# Design review: a nanobody against an AlpA family phage regulatory protein

The target is an AlpA family phage regulatory protein from Gammaproteobacteria.

Target sequence: MLNTTPTPTEILKQYAESERFCREAERKRITTLSRSQAWQLEKQGRFPKRRKIGNTNVWLLSDLLYWIAQQEEV

Starting nanobody, numbered sequentially along the chain: QVQLQESGGGLVQPGGSLRLSCAASGSTSRIFNMGWYRQAPGKQRELVAAIYINGKTNYADSVKGRFTISRDNAKNTVYLQMNSLKPEDTAVYYCTAFILRSDENYWGQGTQVTVSS

This is the structural model for those sequences.
């Protein structure tokens, strides 16, 4: 069985979600990463890049769910 | 409508071990992630460990290799095995549960862990 990178549509369907922007507080609840942890990982290329709407940082939900899918299993 | 009950805190010597438990009840089928946060006096609450619905985990760097989060799906219970405990691990530990669809975050009442010689 081939393992491939899921499309945004595929990963959103996996969690029964629609695409949306997530602000800092929701990003934190979804990923459990603190603001500083997320920033450190982003600088290393290991977390989705934030986007700006006005002065507000946002992330795509599909990007956050994909990041979760890449984490280590227990 | 999720209720969380923590147990397993206490006093332990440096180098010792403790196992925390958190039982979830209520509308548990929609829980996206569960985890543990801690807060020491005068400090902000910080992540310790989290386990997502897909079984993936996240650990704070300060506990990686010493703490292990696990989940018993049949009991809707998460555990935090804490080994090689240090005085800086002293804090109130809170269990959390997050429901993605409704963006609801639930917290337990906390359990004290004290690491002291």
């Amino acid at each position: 069985m081939l393992n491939t990178t899921p499309t945004p549509t595929e990963i959103l369907k996996q969690y029964a979600e629609s695409e949306r922007f997530c602000r800092e507080a929701e990003r934190k609840r979804i990923t459990t990463l603190s603001r500083s942890q997320a920033w450190q990982l982003e600088k290393q290329g290991r977390f989705p890049k934030r986007r700006k709407i006005g002065n507000t940082n946002v992330w795509l939900l599909s990007d956050l769910l994909y990041w979760i899918a890449q984490q280590e299993e227990v | 409508q999720v209720q969380l009950q923590e147990s397993g805190g206490g006093l332990v010597q440096p180098g010792g071990s403790l196992r925390l438990s958190c039982a979830a009840s209520g509308s548990t089928s929609r829980i996206f992630n569960m985890g543990w946060y801690r807060q020491a006096p005068g400090k902000q609450r910080e992540l310790v460990a989290a386990i997502y619905i897909n079984g993936k985990t996240n650990y704070a760097d300060s506990v990686k290799g010493r703490f292990t989060i696990s989940r018993d799906n049949a009991k809707n219970t998460v555990y935090l095995q804490m080994n090689s405990l240090k005085p800086e691990d002293t804090a109130v530990y809170y269990c959390t549960a997050f429901i993605l669809r409704s963006d609801e975050n639930y917290w337990g009442q906390g359990t004290q862990v004290t690491v002291s010689s």

Nothing here has been assayed, and every structure and effect on binding is a model's prediction.

## CDR1 and its partners in CDR2 and CDR3

Should F32→L in CDR1 and N58→K in CDR2 be adopted, the target is predicted to be held far more weakly. In the starting design, binder F32 rests against target Y15, L65 and I68, while binder N58 hydrogen-bonds to target T32. Leucine may underfill that hydrophobic patch, and lysine may be too long for the hydrogen bond, but the model cannot place this candidate reliably. The starting design remains the incumbent.

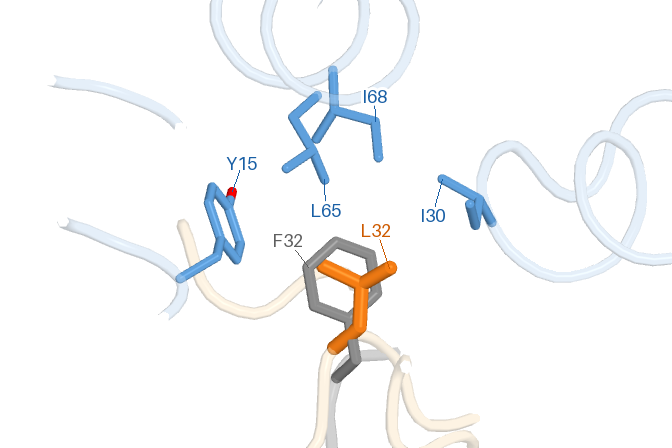
Binder mutation F32→L beside target Y15, I30, L65 and I68, with the old side chain gray, the new one orange and target residues blue. Here and below, any dashes link polar atoms that lie close in one sampled model; some don't hold up in repeat predictions, and the text doesn't count them.

From what the model says, R30→S with N33→L, both in CDR1, likely enhances binding. Binder position 30 has no stable contact before or after. Binder N33 hydrogen-bonds to the backbone of target R29 and I30, whereas L33 lies against target T32.

The neighbors adjust too. Binder Y52 gains a hydrogen bond to the backbone of target I30, binder N58 gains one to the backbone of target T31, and binder K56 settles against target A69. In exchange, Y52 loses its packing with target T31 and its bond to target T32, from which binder A50 also eases away. The loops may simply seat better, though neither mutation is tested alone. This candidate becomes the incumbent.

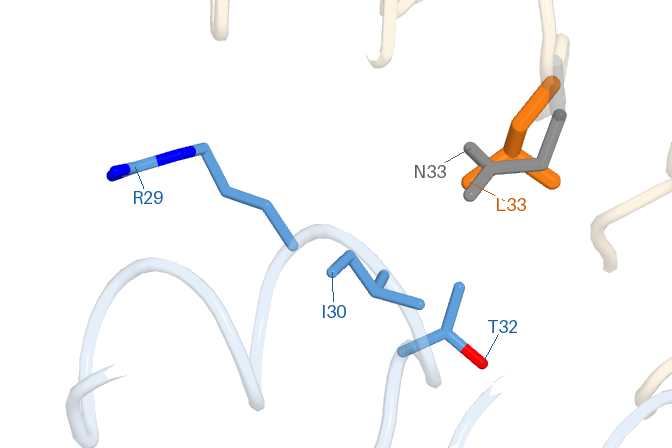
Binder mutation N33→L with target R29, I30 and T32.

Where K56→V in CDR2 and L100→I in CDR3 are made, the binder's predicted affinity drops steeply. The incumbent's K56 runs along target I68, A69, Q71 and E73, hydrogen-bonding to the backbone of A69 and Q71, and its L100 meets target E17 and I30. No dependable complex emerges for the candidate. Valine lacks lysine's reach and amino group, and isoleucine branches closer to the backbone than leucine, so either could be responsible. Neither is kept.

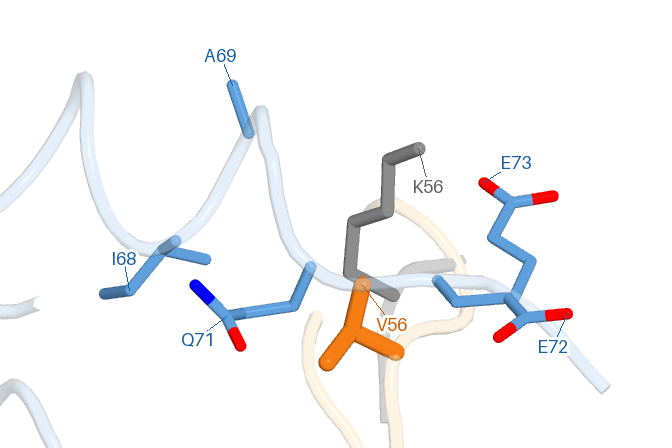
Binder mutation K56→V with target I68, A69, Q71, E72 and E73.

Should F32→K and the CDR2 mutation Y52→M be adopted, the modelled hold on the target will be much looser. In the incumbent, F32 covers target Y15, I30, L65 and I68, while Y52 leans on target I68 and bonds to the backbone of target I30 and T31. The candidate's placement is uncertain, but it would bring a charge to a hydrophobic patch and remove the tyrosine hydroxyl, both plausible costs. The incumbent stands.

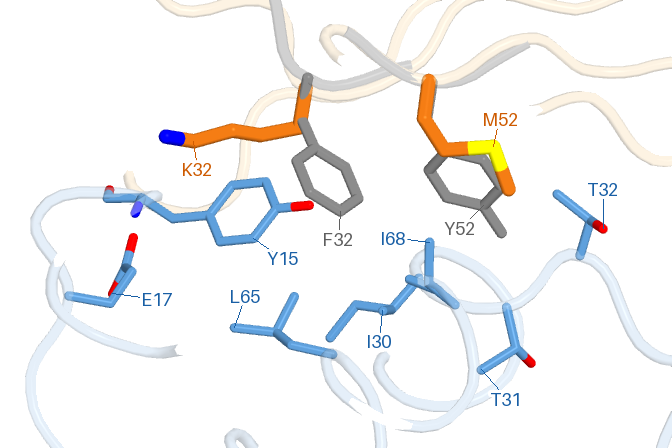
Binder mutations Y52→M and F32→K, overlaid on the earlier design's pose, near target Y15, I30, T31, L65 and I68.

## Around target R29 and I30

According to the model, F32→Y with the CDR3 mutation F98→W likely diminishes binding greatly. Binder F98 normally lies over target R29 and I30, and binder F32 shares I30 with it. Both replacements stay aromatic, yet the model finds no convincing way to dock them. The added hydroxyl or the larger ring may crowd these surfaces, and the pair is set aside.

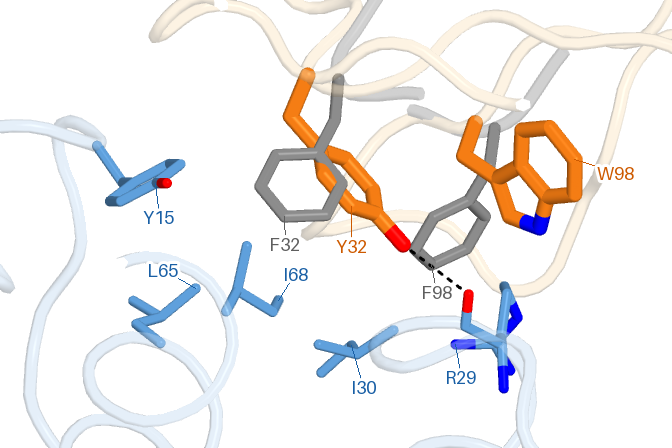
Binder mutations F32→Y and F98→W with target Y15, R29, I30, L65 and I68.

Where F98→W is combined with N105→S, also in CDR3, computed affinity falls sharply. The incumbent's F98 and N105 both press on target R29, and the candidate has no trustworthy bound structure to compare. Tryptophan has now fared badly with different partners, which suggests excess bulk, although the shorter serine could also leave R29 less supported. The incumbent is unchanged.

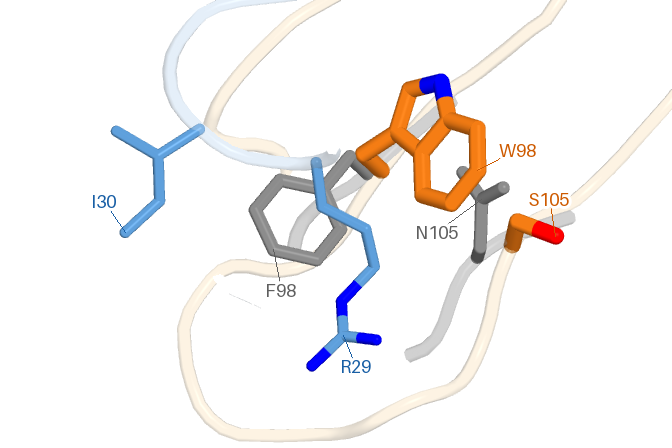
Binder mutations F98→W and N105→S with target R29 and I30.

## The target's C-terminal tail and neighboring helices

Should K56→R and the CDR3 mutation D103→G be adopted, the target is expected to be held more weakly. Arginine reproduces the lysine's packing and its hydrogen bonds to the backbone of target A69 and Q71. Glycine gives up binder D103's salt bridge to target R29 and its packing against target E26, and binder N105 loses contact with R29 as well. The damage therefore seems to lie around R29, outweighing any relief from removing an acid near the like-charged E26. Both mutations are dropped.

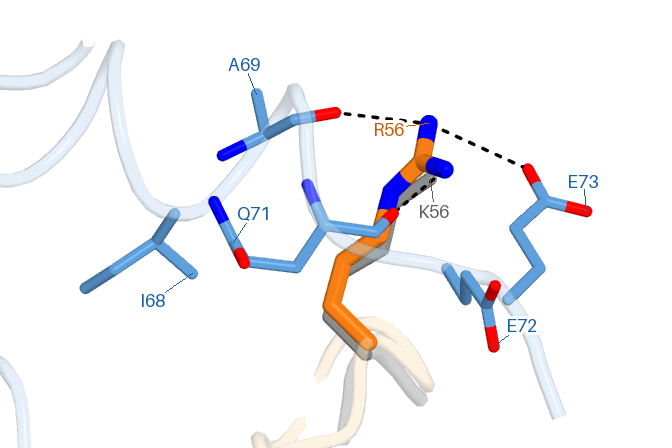
Binder mutation K56→R with target I68, A69, Q71, E72 and E73.

From what the model says, F32→L with T57→R in CDR2 likely weakens binding by a wide margin. Binder L32 still meets target Y15 and I30 but no longer reaches L65 or I68. Binder T57 pairs backbone to backbone with target E72, bonds to that backbone through its side chain, and rests on target V74, whereas R57 only grazes target Q71. Binder L100 picks up target L61 and L65, apparently too little to compensate. The incumbent stays.

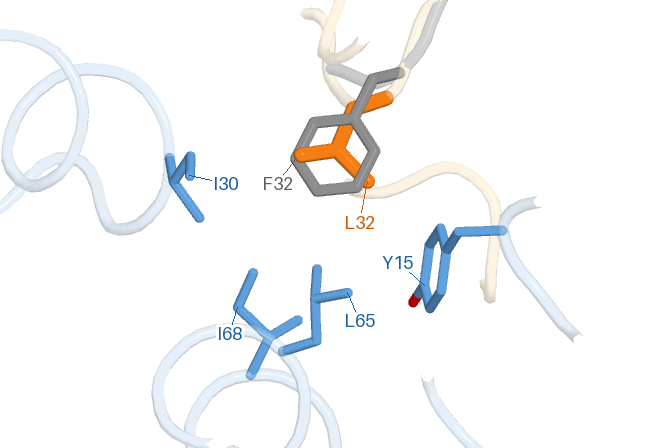
Binder mutation F32→L with target Y15, I30, L65 and I68.

## The target segment from R29 to T32

Where A50→T in CDR2 and F98→Q are made, predicted affinity declines heavily. The incumbent's A50 only brushes target T32, while its F98 offers a flat face to target R29 and I30. With no reliable structure for the candidate, one reading is that flexible, polar glutamine cannot replace the ring. Another is that threonine lacks room. Neither mutation goes forward.

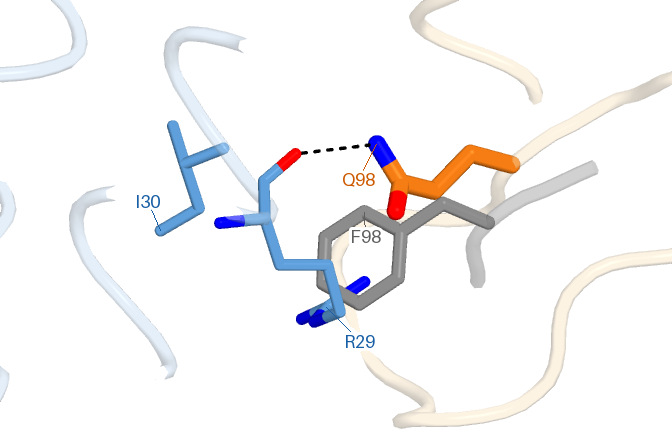
Binder mutation F98→Q with target R29 and I30.

Should Y52→L and K56→S be adopted, the model expects a far weaker grip on the target. Both original side chains hydrogen-bond to the target's backbone, the tyrosine at I30 and T31 and the lysine at A69 and Q71. Leucine's side chain cannot make such bonds and serine is probably too short, which may be why no clear binding mode appears. The incumbent is retained.

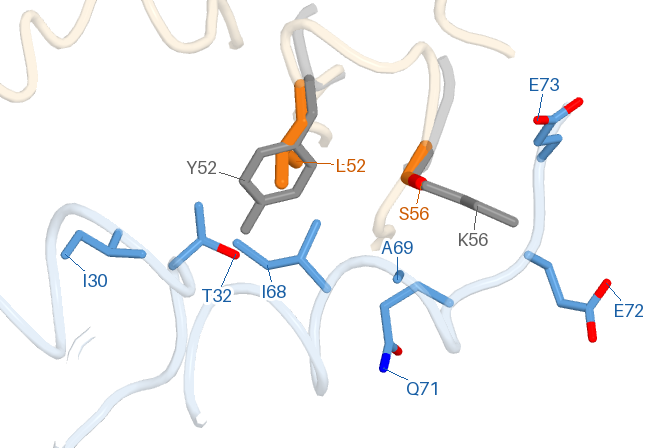
Binder mutations K56→S and Y52→L, overlaid on the earlier design's pose, near target I30, T32, I68, A69 and Q71.

By the model's account, F32→Y with N58→L likely reduces binding severely. The incumbent's N58 hydrogen-bonds to target T32 and the backbone of T31, which leucine cannot do despite its similar size. Tyrosine at binder position 32 would again push a hydroxyl toward the hydrophobic patch. Both explanations are inferences, since the candidate's position on the target is unresolved, and it is discarded.

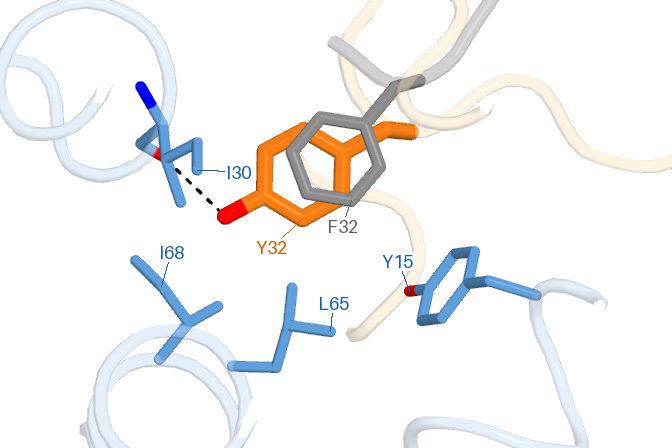
Binder mutation F32→Y with target Y15, I30, L65 and I68.

## The edges at target Y15 and V74

Where I53→Y in CDR2 and R101→Y in CDR3 are made, modelled affinity plunges. In the incumbent, I53 makes only glancing contact with target Y15, and R101 hydrogen-bonds to the backbone of target A16. The candidate cannot be docked with confidence. Bulky rings may not fit here, but such modest contacts hardly explain so large a loss. The incumbent carries on.

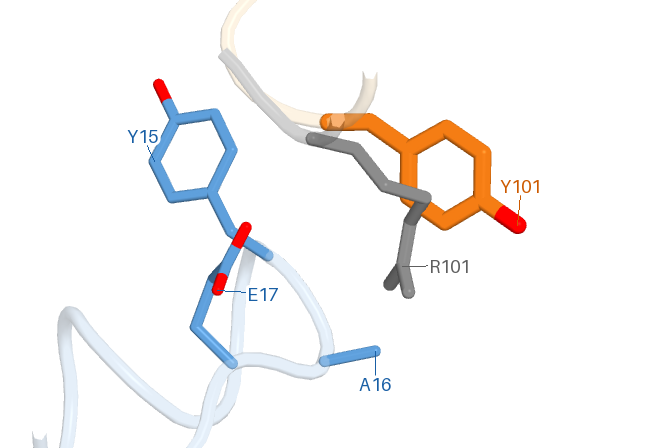
Binder mutation R101→Y with target Y15, A16 and E17.

Should I53→V and G55→N, both in CDR2, be adopted, the target is predicted to be held more tightly. Binder V53 nestles against target Y15, which the larger isoleucine only skims. Binder G55 has just a faint contact with target E73 and V74, whereas N55 packs against V74 and forms a backbone-to-backbone hydrogen bond with it. Glycine makes that same bond in the starting design, so asparagine may be steadying a loop shape that allows it. Both mutations enter the new incumbent and share the credit.

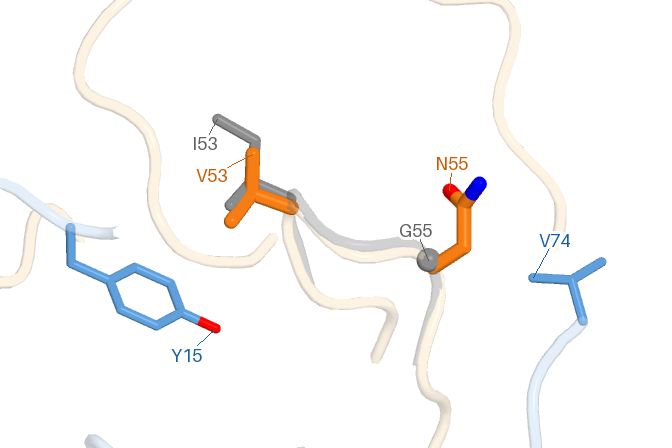
Binder mutations G55→N and I53→V with target Y15 and V74.

## CDR2 and binder L100

From what the model says, K56→I with L100→V likely diminishes binding drastically. In the current incumbent, K56 adds a salt bridge with target E73 to its earlier contacts, and L100 touches target E17, I30 and L61. Isoleucine offers neither charge nor side-chain hydrogen bonds, and valine shortens the hydrophobic reach. Either could account for the lack of a credible complex, and neither is adopted.

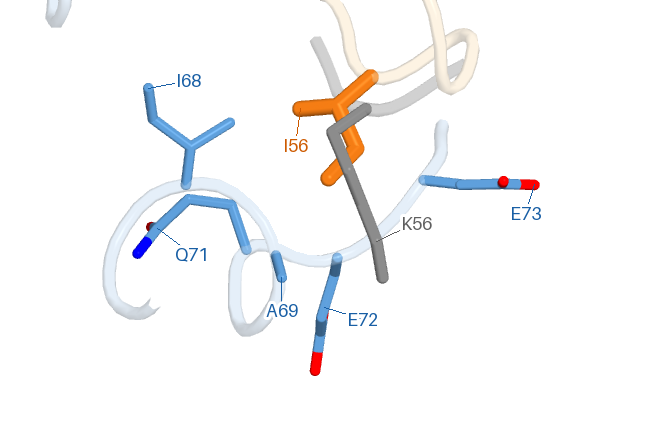
Binder mutation K56→I with target I68, A69, Q71, E72 and E73.

Where Y52→E and L100→V are made, expected affinity sinks far below the incumbent's. The model settles on no firm arrangement. Glutamate would remove binder Y52's ring from target I68 and put a negative charge near the backbone carbonyls of target I30 and T31, probably a poor match. Valine may add to the loss, but it is never tested alone. The incumbent holds.

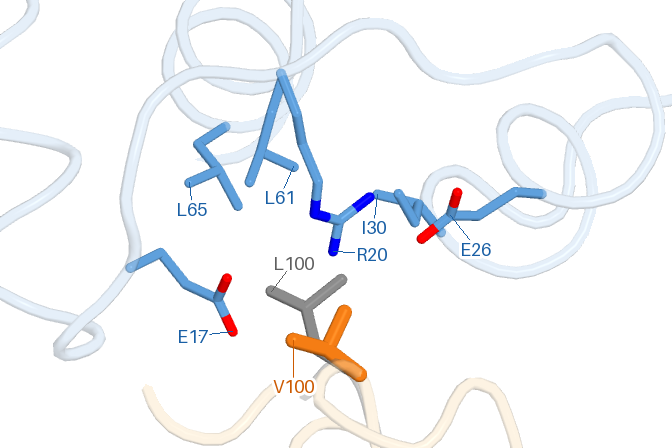
Binder mutation L100→V, overlaid on the earlier design's pose, near target E17, R20, E26, I30, L61 and L65.

## Binder position 98 and the target helices

Should F98→Y and N105→Q be adopted, the computed hold on the target will be tighter. Binder Y98 covers target R29 and I30 just as phenylalanine does, and binder Q105 keeps the contact with R29. The unchanged contacts do not explain the gain. Tyrosine preserves the ring's shape and glutamine adds reach, which may refine the fit around the arginine. This candidate takes over as the incumbent.

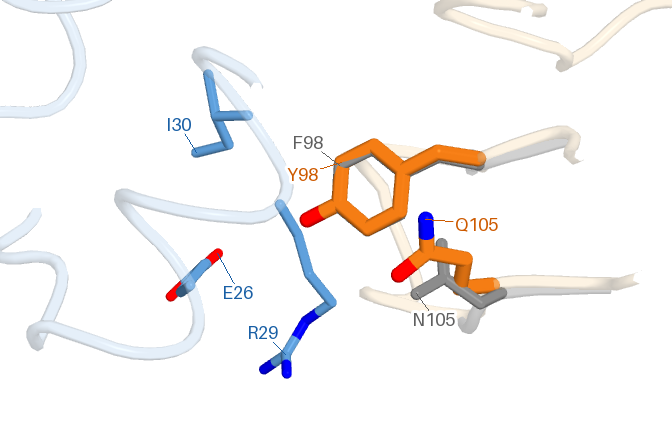
Binder mutations F98→Y and N105→Q with target E26, R29 and I30.

On the model's evidence, F32→L with Y98→N likely impairs binding greatly. The pair removes the ring covering target Y15, I30, L65 and I68 along with the ring over target R29 and I30, and no well-defined complex results. The smaller side chains probably leave too much of those surfaces uncovered. The incumbent keeps its place.

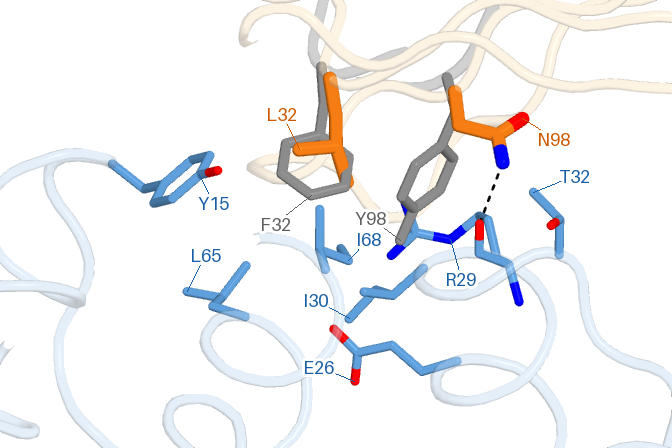
Binder mutations F32→L and Y98→N with target Y15, R29, I30, L65 and I68.

## The whole interface

The best design overall carries R30→S, N33→L, I53→V, G55→N, F98→Y and N105→Q. It is predicted to bind far better than the starting nanobody, and its interface is modelled with confidence.

Final sequence: QVQLQESGGGLVQPGGSLRLSCAASGSTSSIFLMGWYRQAPGKQRELVAAIYVNNKTNYADSVKGRFTISRDNAKNTVYLQMNSLKPEDTAVYYCTAYILRSDEQYWGQGTQVTVSS

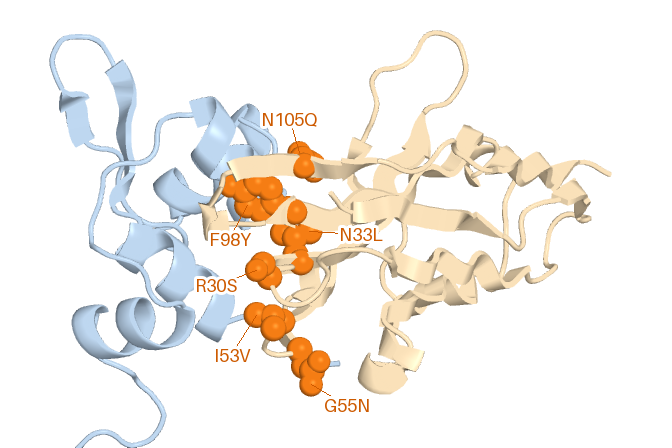
The final complex, with the target pale blue, the binder pale orange and side chains that differ from the start shown as orange spheres.

Because every candidate changes two positions, preferences at any single position are inferred. On the target's helical surfaces, the predictions favor closely fitted rings and hydrophobic side chains. That means phenylalanine at binder position 32 across target Y15, I30, L65 and I68, and leucine at binder position 100 against target E17 and I30. Around target R29, they favor a single six-membered ring at binder position 98, best as Y98 paired with Q105, together with the salt bridge from binder D103.

In CDR2, the predictions favor hydrogen bonds to exposed target backbone. Binder Y52 and N58 serve the target stretch from I30 to T32, with binder L33 packed alongside. Binder N55 and T57 pair with the target's tail at V74 and E72, and a long, positively charged side chain at binder position 56 reaches target A69, Q71 and E73. Lysine is the supported choice there, although arginine keeps the backbone bonds.

The predictions disfavor candidates that replace binder F32, Y52, T57, N58 or L100, put a short or nonpolar residue at 56, use tryptophan or an amide at 98, remove the acid at 103, or bring tyrosines to 53 and 101 together. The modelled gains come from modest changes around the main contacts that leave their rings, charges and CDR2's bonds to the target backbone in place.